# Minibinder edits against a Streptosporangiaceae vWA domain-containing protein

The binder covers a helical face and neighbouring loops of a vWA domain-containing protein from Streptosporangiaceae. This surface is rich in arginine and lysine, with small nonpolar patches between the charges.

Target sequence: MTTARRQHFAIVLDRSGSMSQVKRATERGLHAFLTEQRVAAPSATMSLYQFDDDIETVYENESLFARSYFELRPRGATALWDAIGFTVTRVRRHIASLDKADRPEQVVVTILTDGHENASTKFTLEEIKELIAKRSRPTNAQGKPKRTTWRFVFLGASSDTLQVATDLGIDPATTLHYDTDRTEESLTAASRMVTRGTRTGSFGFTDHERTITRH

Starting binder, 69 residues: MKNFNFDESDREFLRMFLQFIANDYGEGSEGEISDEIYEKELNEYVKFVSEEEIEEDREEFEKYLRARR

In silico complex, binder last:
């Protein structure tokens, strides 16, 4: 059975100073994510955004085969709400510029952070929760089924990760609390979960995936 | 907060463009969005979109509209 969905992967990557302890693991995990999706979703495109107290575009809307290297350079604080809002805005604008045949059928926004929001200036928590809810709905503003579905995957290293994801309105099934020394595994688990969810229509981390990303 | 001084041409463009986006890029929906929905879309859009980027979006949207003729 082929359900060759056109997909867009948007990675929202925390680069705050605490990420220095996991620089290599993060780089390896992102490479592994990319490598798996080249096989599982070869027609997909990817955008990579990194954030501290500011948001930087590493690349946007590129073929999975266009880039093979990314270097994490940790610094700064954590503008988590703004990073999500920026990413959603950039992806929506890009889709608006595409011919119908080129539009993704699925957007997966994967957020990886080892810290807490402490630097956003453009979105409040309530505003970003509403934005996430709107993107996650299966219907458009007129109540009709969307052609492009949106999924949010939250990979957090803090003990309150599940509460943070709940406050954002992100599905607990696609929320993963990982230990920082398992950062590479968290990105690998996210890739496998997305591949399985795309195939089956059911997105969520397995118990095994949750076990191997914790001590 | 950024305040944009939109002329009538800008307001007409933004209304059409944000309606297009809110209606799933013209898929399966033809109706006008309410003023409430429009204002929410505009508020989100202007948080990260500069005046220069608005013009880029206008050019791309006008190209899309011409291609449908």
């Amino acid at each position: 059975m082929t359900t060759a969905r056109r997909q867009h992967f948007a990675i929202v990557l925390d680069r705050s100073g605490s990420m220095s302890q996991v620089k290599r693991a993060t780089e390896r995990g992102l490479h592994a994510f990319l490598t798996e999706q080249r096989v599982a979703a070869p027609s997909a495109t990817m955008s990579l955004y990194q954030f501290d107290d500011d948001i930087e575009t590493v690349y946007e809307n590129e073929s999975l085969f266009a880039r093979s290297y990314f270097e994490l350079r940790p610094r700064g604080a954590t503008a988590l709400w703004d990073a999500i809002g920026f990413t959603v805005t950039r992806v929506r604008r890009h889709i608006a510029s595409l011919d119908k045949a080129d539009r993704p059928e699925q957007v997966v926004v994967t957020i990886l952070t080892d810290g807490h929001e402490n630097a956003s200036t453009k979105f409040t928590l309530e505003e970003i929760k509403e934005l996430i809810a709107k993107r996650s709905r299966p219907t458009n503003a007129q109540g009709k089924p969307k052609r492009t579905t949106w999924r949010f995957v939250f990979l957090g290293a803090s003990s309150d990760t599940l509460q943070v994801a709940t406050d954002l309105g992100i599905d607990p099934a696609t929320t993963l609390h990982y230990d920082t020394d398992r950062t590479e595994e968290s990105l690998t688990a996210a890739s496998r979960m997305v591949t399985r969810g795309t195939r089956t229509g059911s997105f969520g981390f397995t118990d095994h995936e949750r076990t191997i990303t914790r001590h | 907060m950024k305040n944009f001084n939109f002329d009538e041409s800008d307001r007409e463009f933004l209304r059409m463009f944000l309606q297009f986006i809110a209606n799933d890029y013209g898929e399966g929906s033809e109706g006008e969005i309410s003023d409430e929905i429009y204002e929410k879309e505009l508020n989100e859009y202007v948080k990260f979109v500069s005046e220069e980027e608005i013009e880029e979006d206008r050019e791309e949207f006008e190209k899309y509209l011409r291609a449908r003729r």

The binder's first helix and the following loop cover target A96 and the target loop from N140 to R147. Its second helix runs past target K134 and F123, and its third lies beside target R90 and R93.

All structures and outcomes here come from computational prediction, not from an assay. Each mutant is compared with the baseline, the best design so far.

## 1. E53->N

Incorporating E53->N is predicted to reduce affinity sharply. In the third helix, binder E53 forms salt bridges with target R90 and R93. Neutral asparagine cannot pair with these charges, which may explain why the mutant has no reliable binding pose.

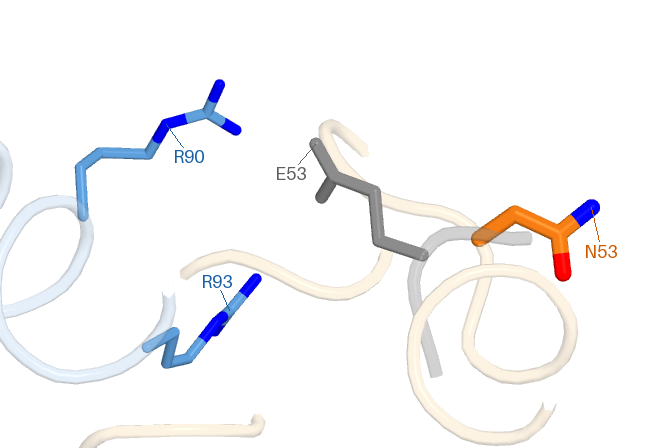
E53->N beside target R90 and R93, with the old side chain gray, the new one orange and target residues blue. These views use one predicted model apiece and draw its polar contacts as dashes; some don't hold up in repeat predictions, and the text doesn't count them.

## 2. D57->Y

For predicted binding, D57->Y is highly detrimental. Binder D57, one helical turn from E53, also forms a salt bridge with target R93. Tyrosine replaces that charge with a bulky ring, and the mutant cannot be placed on the target with confidence.

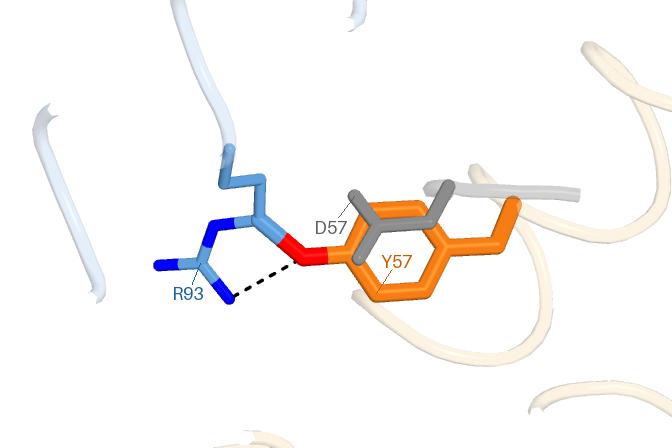
D57->Y beside target R93.

## 3. K40->G

The K40->G mutant shows better predicted binding and becomes the baseline. Binder K40, in the second helix, forms a salt bridge with target E130, whereas glycine only grazes target K134. Binder E27 also loses contacts, including its salt bridge with target R103. These losses do not explain the gain.

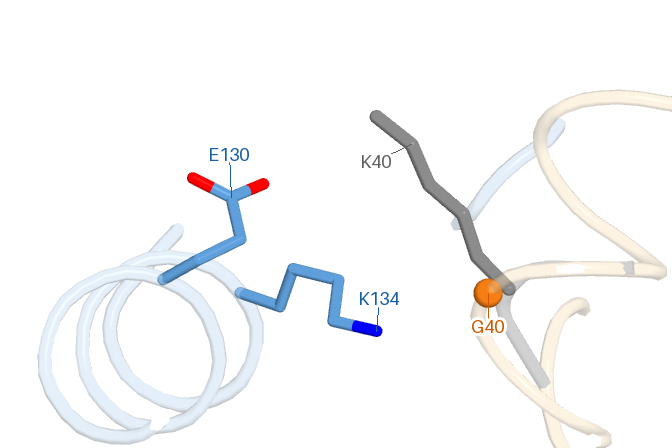
K40->G with target E130 and K134.

## 4. E44->K

For E44->K, the prediction is much worse binding. In the baseline's second helix, E44 pairs with target R92 and K134 and rests against target L131. Lysine reverses the charge, probably repelling both basic partners, and no dependable pose emerges.

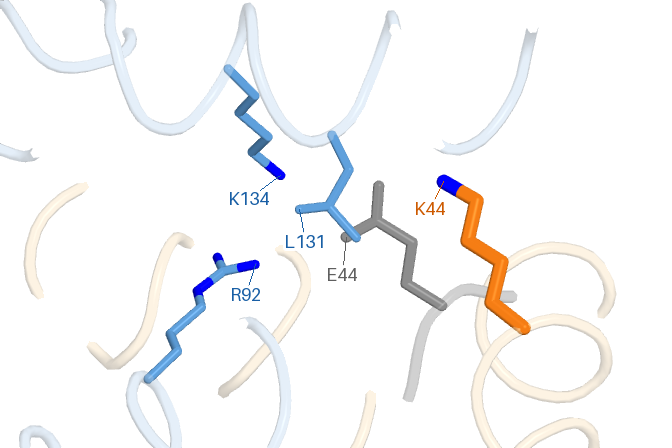
E44->K with target R92, L131 and K134.

## 5. V49->T

Introduced into the binder, V49->T improves predicted affinity and is carried forward. From the loop after the second helix, both side chains lie against target R93. Binder F48 gains contact with target I55, while binder E60 loses contact with target S97. Threonine is about the size of valine but more polar, which may suit the neighbouring arginine.

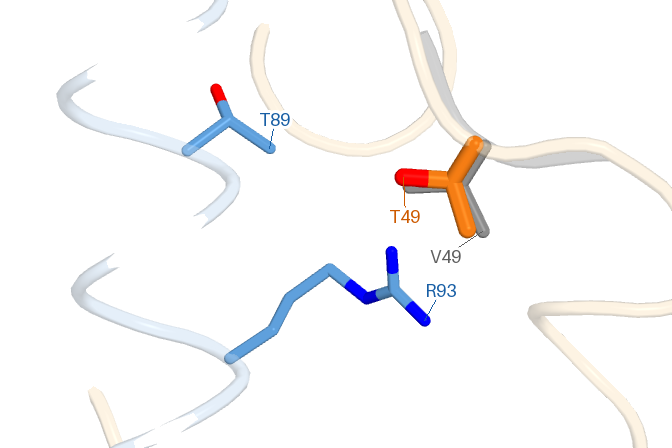
V49->T with target T89 and R93.

## 6. Y25->K

Modelled binding of the Y25->K mutant is far weaker than that of the baseline. Binder Y25, in the loop after the first helix, hydrogen-bonds to the backbone of target R92 and nestles against target I95, A96 and R103. The mutant has no reliable pose, plausibly because lysine removes the ring and adds positive charge among arginines.

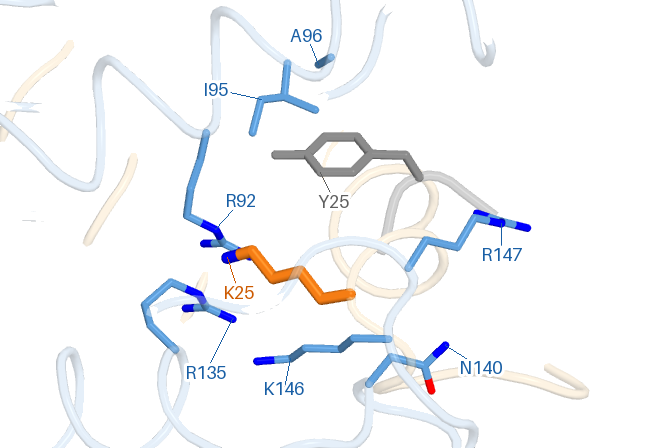
The Y25->K mutant laid onto the earlier design's pose, with target residues including R92, I95 and A96.

## 7. D57->E

Incorporating D57->E is expected to reduce affinity greatly. Glutamate still touches target R93, but the salt bridge passes to binder E56. Binder Y45 and T49 lose their packing against that arginine, and binder Y25 loses its hydrogen bond to target R92. Taken with the tyrosine mutant, this suggests that position 57 needs a short side chain as well as a negative charge.

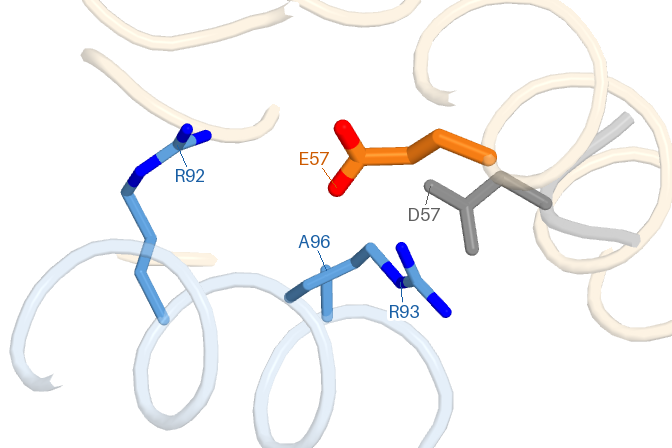
D57->E with target R92, R93 and A96.

## 8. E56->Y

As far as predicted binding goes, E56->Y is about neutral, and it is not kept. Binder E56, in the third helix, only brushes target R93, and tyrosine makes no lasting contact with the target. A few contacts change elsewhere, but the position appears peripheral.

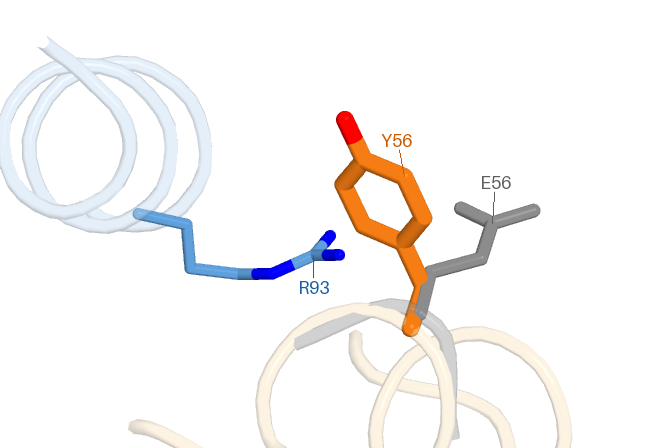
E56->Y near target R93.

## 9. Y45->F

The Y45->F mutant shows much poorer computed binding. Binder Y45, in the second helix, lies against target R93. Phenylalanine lacks only the hydroxyl, yet the mutant cannot be placed reliably. The hydroxyl therefore seems important, although the baseline shows no hydrogen bond from it to the target that would explain why.

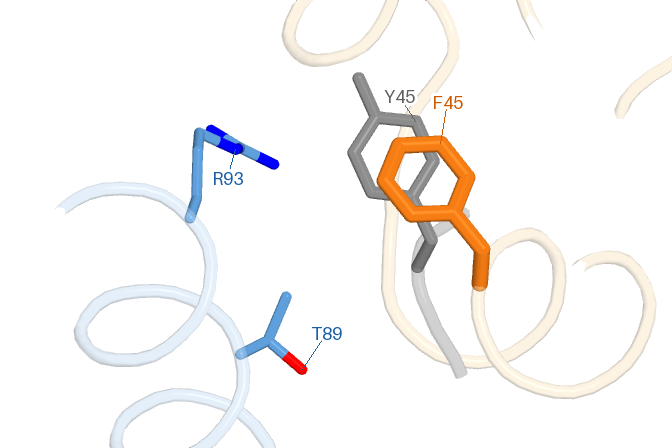
Y45->F with target T89 and R93.

## 10. E44->Q

For E44->Q, the prediction is far worse binding. Glutamine keeps the contact with target L131 and adds a hydrogen bond to target T89, but target K134 loses its salt bridges to both binder positions 44 and 41. Together with the lysine mutant, this points to a need for negative charge at position 44.

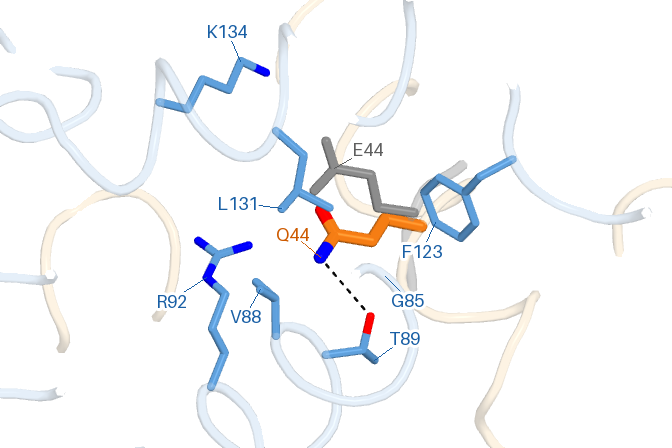
E44->Q with target residues including T89, R92, L131 and K134.

## 11. A22->E

Introduced into the binder, A22->E severely compromises predicted affinity. Binder A22, in the first helix, shares a backbone-to-backbone hydrogen bond with target A141. Glutamate instead pairs with target K100, and the pose shifts. Binder F17 leaves target A96, and binder N23 trades target N140 and Q142 for K146, R147 and T148. The new salt bridge may draw the binder out of a better arrangement.

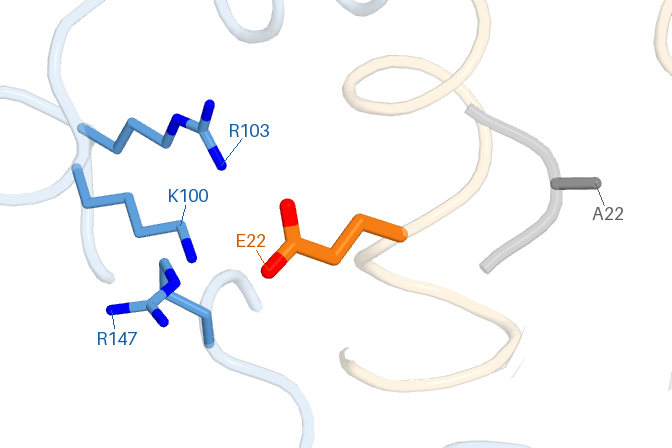
A22->E with target K100, R103 and R147, the old binder laid onto the new pose.

## 12. I21->M

Modelled binding of the I21->M mutant is stronger than that of the baseline, so the edit is kept. Binder I21, in the first helix, touches target A96. Methionine retains this contact, adds packing against target R92 and hydrogen-bonds to it through the binder backbone. Binder E27 regains its salt bridge with target R103, and binder S29 engages target N140 and Q142. The longer, unbranched side chain may let the helix and loop settle more closely.

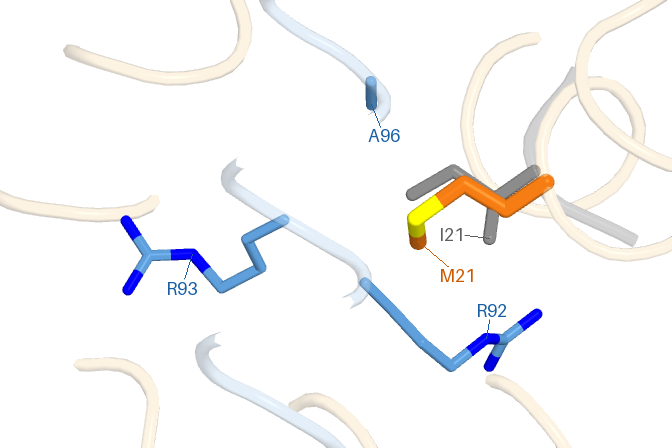
I21->M with target R92, R93 and A96.

## 13. N23->D

Incorporating N23->D is predicted to cause a large drop in affinity. At the end of the first helix, binder N23 hydrogen-bonds to target Q142 and, through its backbone, to target N140. Aspartate holds no steady contact, the pose moves, and binder M21 and A22 lose their backbone hydrogen bonds to the target. The site may need the amide, which can donate a hydrogen bond where a carboxylate cannot.

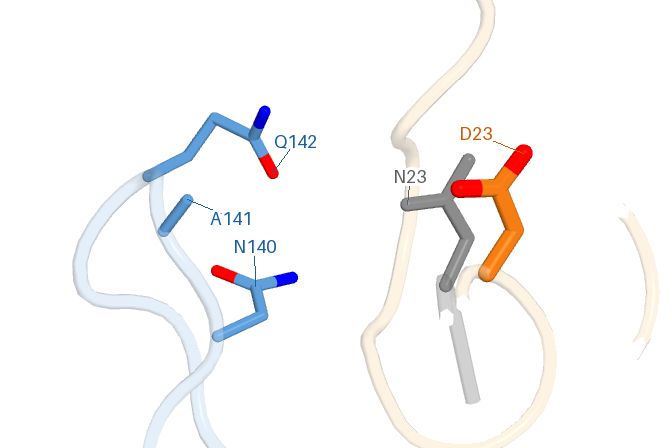
N23->D with target N140, A141 and Q142.

## 14. T49->K

For predicted binding, T49->K is strongly detrimental. Binder T49 rests against target R93, and with lysine there is no dependable pose. Valine and threonine are both compact and uncharged, so added length, charge repulsion or both are likely causes.

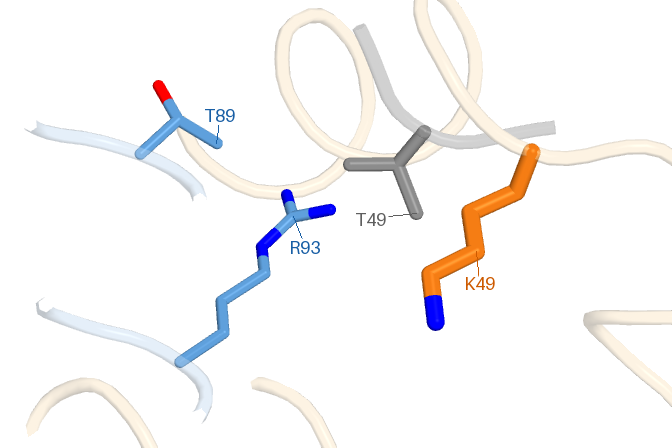
T49->K with target T89 and R93.

## 15. E32->F

The E32->F mutant shows essentially unchanged predicted binding and is not kept. This binder loop position hydrogen-bonds to target Q142 through its backbone with either residue, which probably explains the tolerance despite some rearranged contacts nearby.

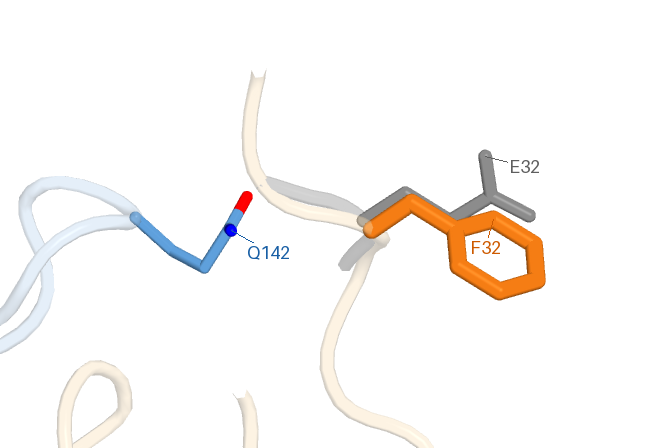
E32->F beside target Q142.

## Final design

The best design is K40->G + V49->T + I21->M. It is predicted to bind far better than the starting design, and its interface is modelled with confidence.

Final sequence: MKNFNFDESDREFLRMFLQFMANDYGEGSEGEISDEIYEGELNEYVKFTSEEEIEEDREEFEKYLRARR

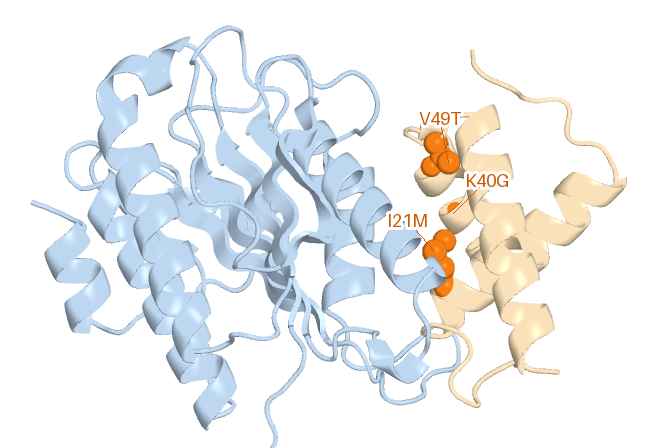
The whole final complex, with the target pale blue, the binder pale orange and side chains that differ from the start as orange spheres.

## What the target wants from a binder

The predictions favor precisely placed acidic side chains: binder E53 and the short D57 at target R93, and binder E44 at target K134. Around target R93 they also favor tyrosine at binder position 45 and a compact, uncharged residue at 49, preferably threonine. Near target R92 and A96 they favor binder M21 and Y25, with the small A22 and the amide of N23 holding the target loop at N140 to Q142. Binder F48 packs broadly around target F86 and F123, although no edit tests it. Glycine is preferred to lysine at binder position 40 for unclear reasons, while positions 32 and 56 each tolerate an aromatic replacement.

The predictions argue against lysine at binder positions 25, 44 and 49, and against neutralizing the acids at 44, 53 and 57. Extra negative charge is no general remedy on this basic surface, since acids at binder positions 22 and 23 displace the pose. Even conservative edits such as D57->E and Y45->F are best avoided beside target R93.